User: The target is the flagellar FliJ protein.

Target sequence: MPKALVTLLEHAERQRDQALALQRRADEALSTAVQQQTQLTAYRQDHQNRWSAAFSQSVAVPLLHCHHAFSGRLHDAVDLQAGQVDRARQTLVKRQTDTLEAERRVAAISKLMKRRSDAISLHQDRQEQRQSDERSARAAWARNNEPGRQGW

Starting minibinder: MVEFLKYLVRKITQFIELAAGSGDPINGLTVSLIFAEALLDSLKTFKSVAEDEGDQDAADQIQDLMDEMEGAIADLKKSLPEEKAKKAAANS

Predicted complex (target, then binder):
């Protein structure tokens, strides 16, 4: 088996392992981003519910302004988080594509090495078969030509 | 009033902890800082209203929440540049 082909396979396998590691990181980043989005969305709803319950009868005007400002900042935070989820999703798709390409390269090199190994084994099997046939023919010849076989 | 504000401080603290524990905390910590500063501004207004209404017990409890939030903001302002520097070093 050529040393260069083994080295090429080892490099391709290292590249595949790197792609898989990046994909796992992207998957974790998306999961975290979605968890954060869920938490912020639930918080926005719960904040509105609790505000309504706590101040349903009357509220000082400064607190009303404060509520509107905070609700606006919370809306902005939810929008920022939605953007982060989209970016994490796009990164994951890219890493999945990279992994697929890296896996294809490993498979291609592995298939080439298998074909070369099979060809070597077939050549060796044919050589061994020829040597075995030759030995059997010589043994049969020797039995047929033993001293003292007159008209047998 | 105070129970409402305690809830808000607890939730931002929980959100900060989740963000800080992630593998790439920059986005979550950035959102947390915006949130924490907005909440601190709100707490100042609530404290002023409590003082105007003569409810010094509520004003004192809100001040405790403000102190807690100021500490969280200071920690976030320290952590964000550190995380950005780590990401920049990893990319170079």

All structures and binding changes discussed here are computed predictions, not measurements.

Asn27, in the binder's second helix, hydrogen-bonds to target Gln81 and rests against Gln84. What is the expected affinity change for the N27L variant?

Model: A decrease, so the starting design remains the reference for comparison. Leucine touches target Leu80 and Gln84, but its side chain cannot hydrogen-bond to Gln81, which probably costs more than the added packing repays.

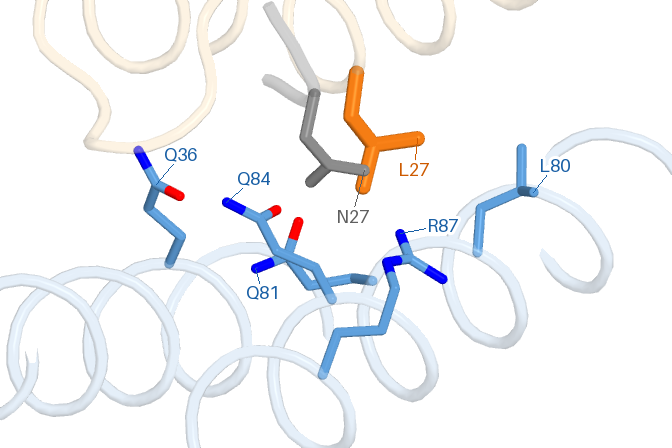
N27L near target Leu80, Gln81 and Gln84, with the old side chain gray, the new one orange and target residues blue. Only one of the repeated predictions is pictured each time, with dashes for its possible hydrogen bonds; some don't hold up in repeat predictions, and the text doesn't count them.

User: Ser42, in the same binder helix, only grazes target Cys66 and Phe70. If S42I went in, would the modelled complex be more or less stable?

Model: Less stable. Isoleucine presses against both residues, but binder Leu39 loses contact with target Phe70. The branched side chain may crowd out a useful neighbor.

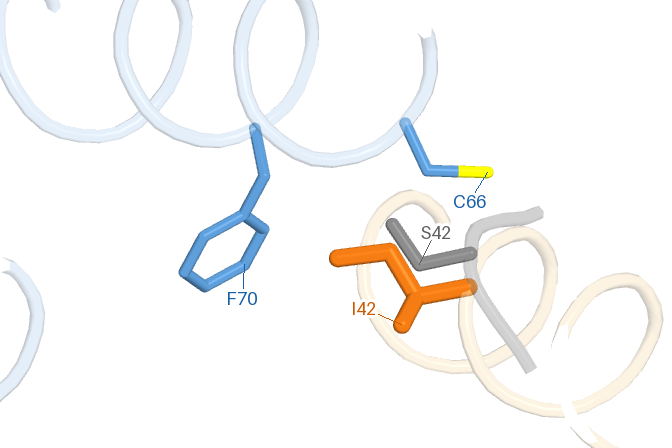
S42I beside target Cys66 and Phe70.

User: Gly23 lies in a binder loop, with no consistent target contact. Would G23P make predicted binding worse or better?

Model: Neither better nor worse, so glycine stays. Proline merely brushes target Thr32, probably too lightly to matter.

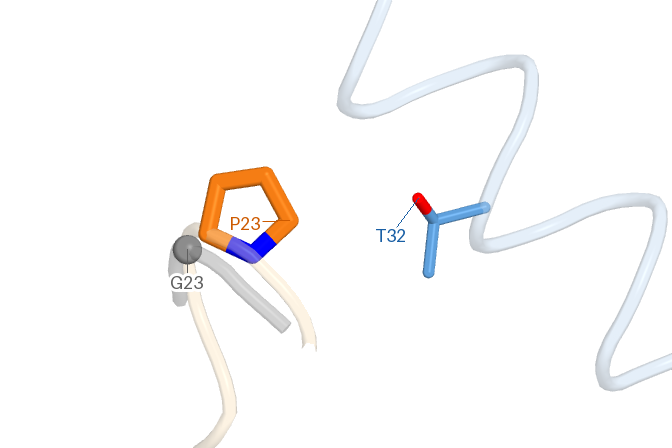
G23P with target Thr32.

User: Leu8, in the binder's first helix, lies against target Tyr43 and His47. Is predicted binding impaired by L8R?

Model: No, it's preserved, and the reference is unchanged. Arginine keeps target His47 and exchanges Tyr43 for Phe70, while binder Leu39 loses its Phe70 contact. The gains and losses may cancel.

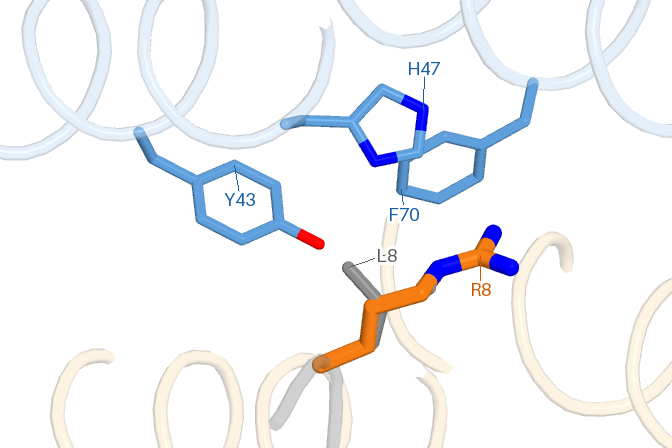
L8R among target Tyr43, His47 and Phe70.

User: Phe46, in the binder's second helix, contacts target Leu63 and Cys66. What affinity change is expected for F46L?

Model: A large decrease. Leucine holds target Leu63 but not Cys66, and binder Val49 shifts from target Leu63 to Pro62. Despite new contacts elsewhere, the smaller side chain seems unable to replace the ring's broad coverage of this nonpolar patch.

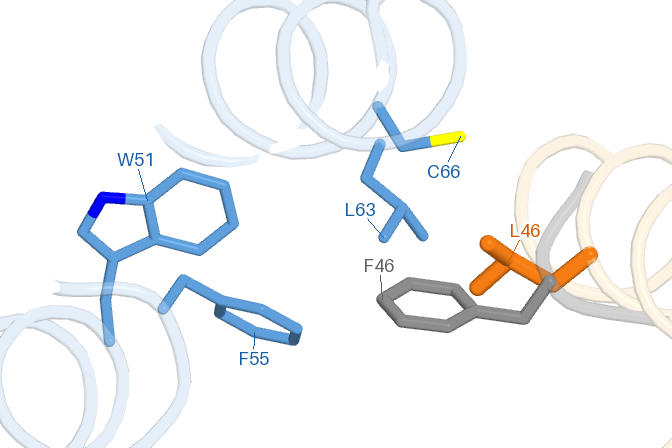
F46L with target Trp51, Phe55, Leu63 and Cys66.

User: Back at binder Asn27, which bonds to target Gln81 and touches Gln84, would N27I make the computed complex more or less stable?

Model: Less stable. Isoleucine retains only the contact with target Gln84. As with leucine, the missing hydrogen bond is the likely cause.

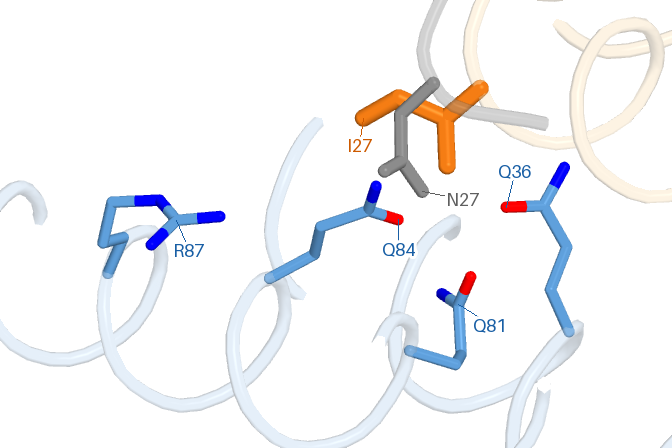
N27I near target Gln81, Gln84 and Arg87.

User: Lys11, in the binder's first helix, leans on target Tyr43. Would K11H be expected to make binding worse or better?

Model: Worse. Histidine still touches target Tyr43, so the contacts alone don't explain the drop.

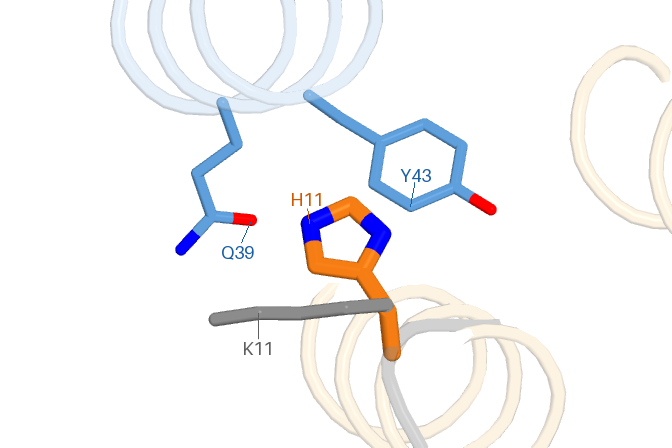
K11H beside target Gln39 and Tyr43.

User: Ala38, in the binder's second helix, sits against target Phe70 and Arg73. Is modelled binding impaired by A38L?

Model: Yes, severely. Leucine keeps both contacts and adds target Ala69, and a few others form elsewhere. However, binder Phe35 leaves target Leu40 and Tyr43 for Arg73. The helices probably fit so closely here that extra bulk disturbs the surrounding packing.

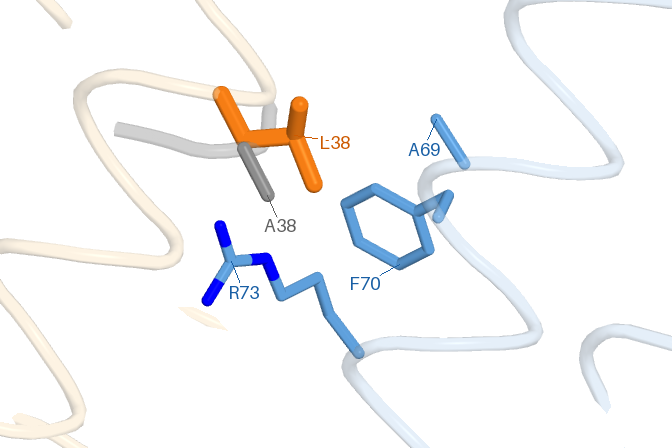
A38L with target Ala69, Phe70 and Arg73.

User: Phe4, in the binder's first helix, meets target His47, Arg50 and Trp51. What is the expected affinity change for the F4W variant?

Model: A decrease. Tryptophan keeps target His47 and Arg50 but loses Trp51, and binder Phe35 comes away from target Leu40. The larger ring may not settle into the space phenylalanine occupies.

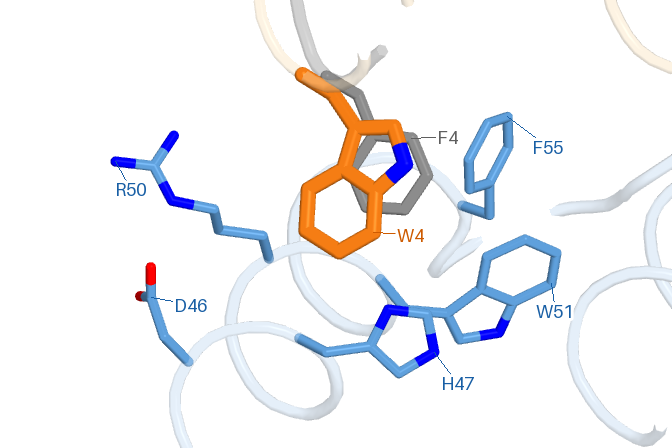
F4W among target His47, Arg50 and Trp51.

User: Phe35, in the binder's second helix, touches target Leu40, Tyr43, Phe70 and Leu74. With F35L, would the predicted complex be more or less stable?

Model: More stable, and this variant becomes the reference. Leucine lies against target Leu74 and Ala77, while binder Val31 now reaches target Leu40. Although leucine itself touches less of the target, its smaller size may let the helices fit together more comfortably.

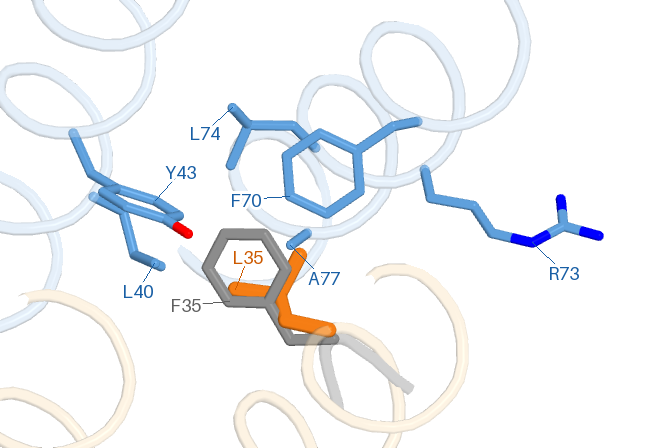
F35L with target Leu40, Tyr43, Phe70, Leu74 and Ala77.

User: With F35L carried forward, binder Lys11 still rests on target Tyr43. Would K11W make computed binding worse or better?

Model: Neither, so lysine stays. Tryptophan spreads across target Gln39, Leu40 and Tyr43, and binder Tyr7 also reaches Tyr43. Why this wider contact brings no benefit is unclear.

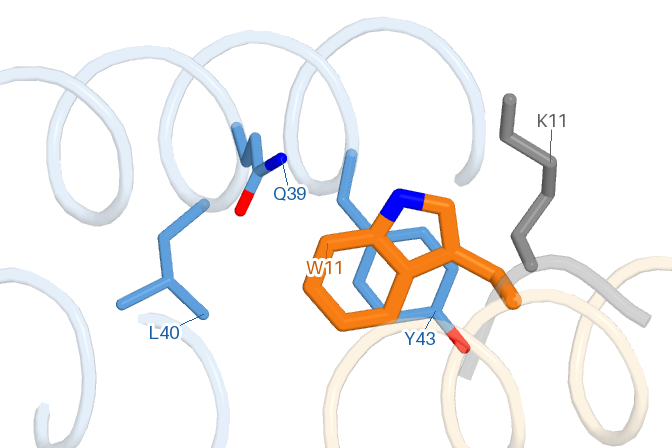
K11W beside target Gln39, Leu40 and Tyr43.

User: Val31, in the binder's second helix, contacts target Leu40. Is binding predicted to be impaired by V31S?

Model: Yes, impaired. Serine only skims target Leu80, and binder Asn27 switches its hydrogen bond from target Gln81 to Gln84. A small polar side chain probably covers this hydrophobic spot poorly.

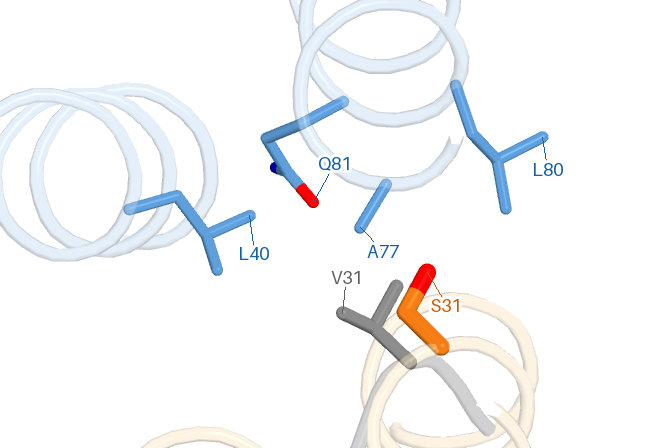
V31S with target Leu40, Ala77, Leu80 and Gln81.

User: In the reference, binder Leu8 touches target Tyr43 and His47, with a backbone hydrogen bond to Tyr43. What affinity change is expected for L8E?

Model: An increase, so L8E joins F35L in the reference. Glutamate stays against target Tyr43, hydrogen-bonds to it and His47, and forms a salt bridge with Arg50. Nearby, binder Ile12 gains target Phe70, while binder Phe4 loses target His47. The benefit probably comes from giving these polar target side chains a partner that accepts hydrogen bonds and complements the positive charge, which neither leucine nor arginine offers.

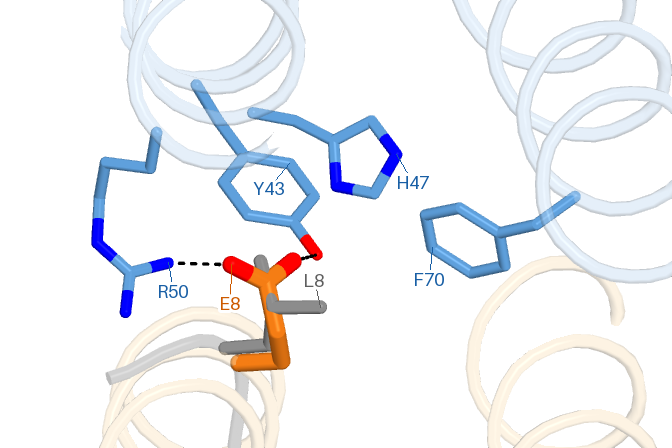
L8E among target Tyr43, His47 and Arg50.

User: Binder Lys11 remains against target Tyr43. If K11R went in, would the modelled complex be more or less stable?

Model: About equally stable, and the replacement is not kept. Arginine retains target Tyr43 and adds a salt bridge with Asp46. That pairing may only repay the cost of taking the charges away from water.

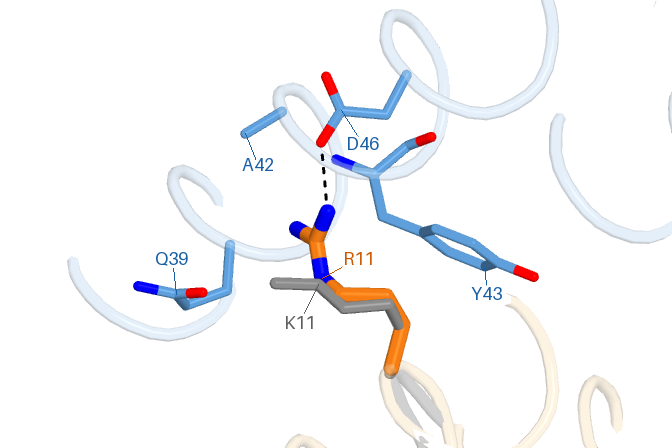
K11R near target Tyr43 and Asp46.

User: Ala19, in the binder's first helix, has only a glancing contact with target Gln36. Would A19L make predicted binding worse or better?

Model: Neither better nor worse, so alanine stays. Leucine settles against target Gln36, but binder Phe15 loses that contact, and other contacts shift in both directions. The packing seems to be redistributed without a net gain.

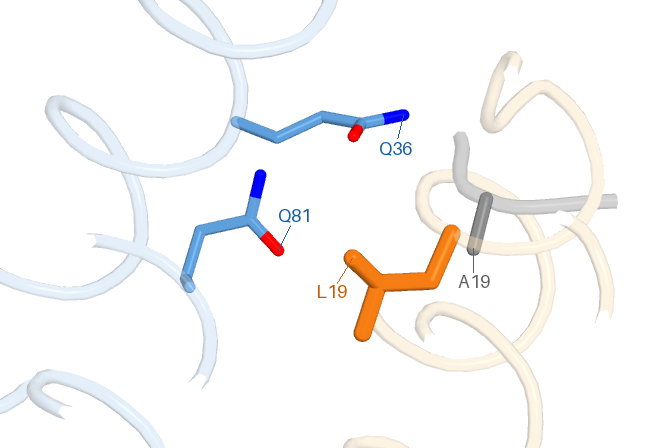
A19L with target Gln36 and Gln81.

User: Binder Leu35 lies against target Leu74 and Ala77. Is computed binding impaired by restoring phenylalanine with L35F?

Model: Yes, impaired, so leucine stays. The ring again touches target Leu40, Tyr43, Phe70 and Leu74, but binder Ile12 loses target Tyr43 and Phe70, and binder Phe15 loses target Gln39. Crowding is again a plausible reason, and leucine is favored with either leucine or glutamate at binder position 8.

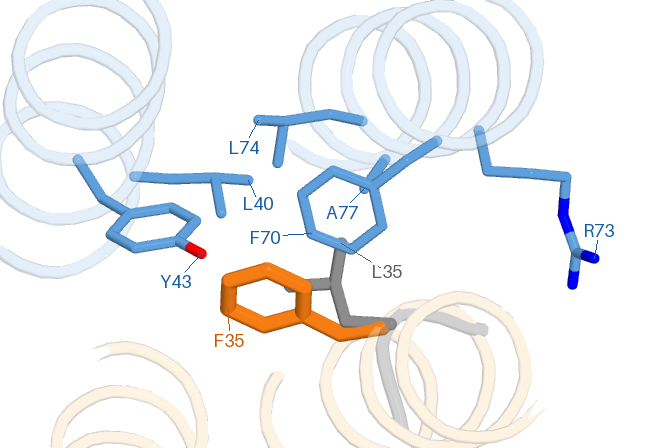
L35F among target Leu40, Tyr43, Phe70, Leu74 and Ala77.

User: Which design comes out best overall?

Model: The variant carrying L8E and F35L, which is predicted to bind far better than the starting design and has a confidently modelled interface.

Its sequence: MVEFLKYEVRKITQFIELAAGSGDPINGLTVSLILAEALLDSLKTFKSVAEDEGDQDAADQIQDLMDEMEGAIADLKKSLPEEKAKKAAANS

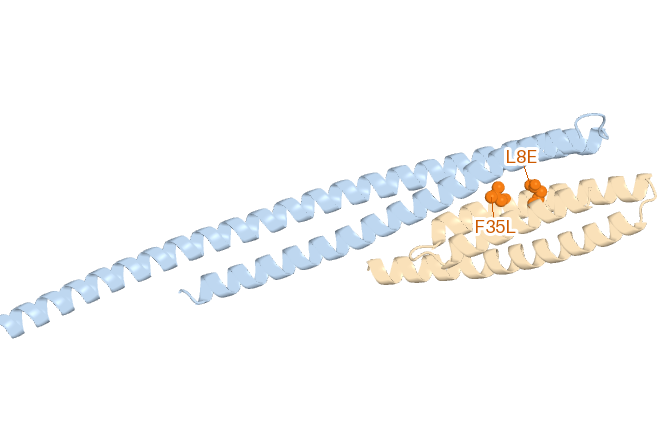
The whole final complex, with the target pale blue, the binder pale orange and the L8E and F35L side chains as orange spheres.

User: What does this target want from a binder?

Model: The predictions favor two helices with well-fitted nonpolar side chains and a few precisely placed polar ones. On the binder's first helix, they favor glutamate at position 8, facing target Tyr43, His47 and Arg50, and phenylalanine over tryptophan at position 4, beside target Trp51. Binder Tyr7, Ile12, Phe15 and Leu18 also line the interface, though no replacement tests them. Position 11 accepts lysine, arginine or tryptophan, but fares worse with histidine.

On the binder's second helix, they favor a hydrogen-bonding asparagine at 27 for target Gln81, a nonpolar valine at 31, a medium-sized leucine at 35, a small alanine at 38 and a small serine at 42. Position 46 does much better with phenylalanine than leucine, and its ring covers target Phe55, Leu63 and Cys66 in the final design.

The largest predicted losses come from enlarging binder Ala38 or shrinking Phe46. The predictions also argue against nonpolar replacements at 27, serine at 31 and added bulk at 35 or 42. Extra contact alone is a poor guide here, since a larger side chain can gain it at its neighbors' expense.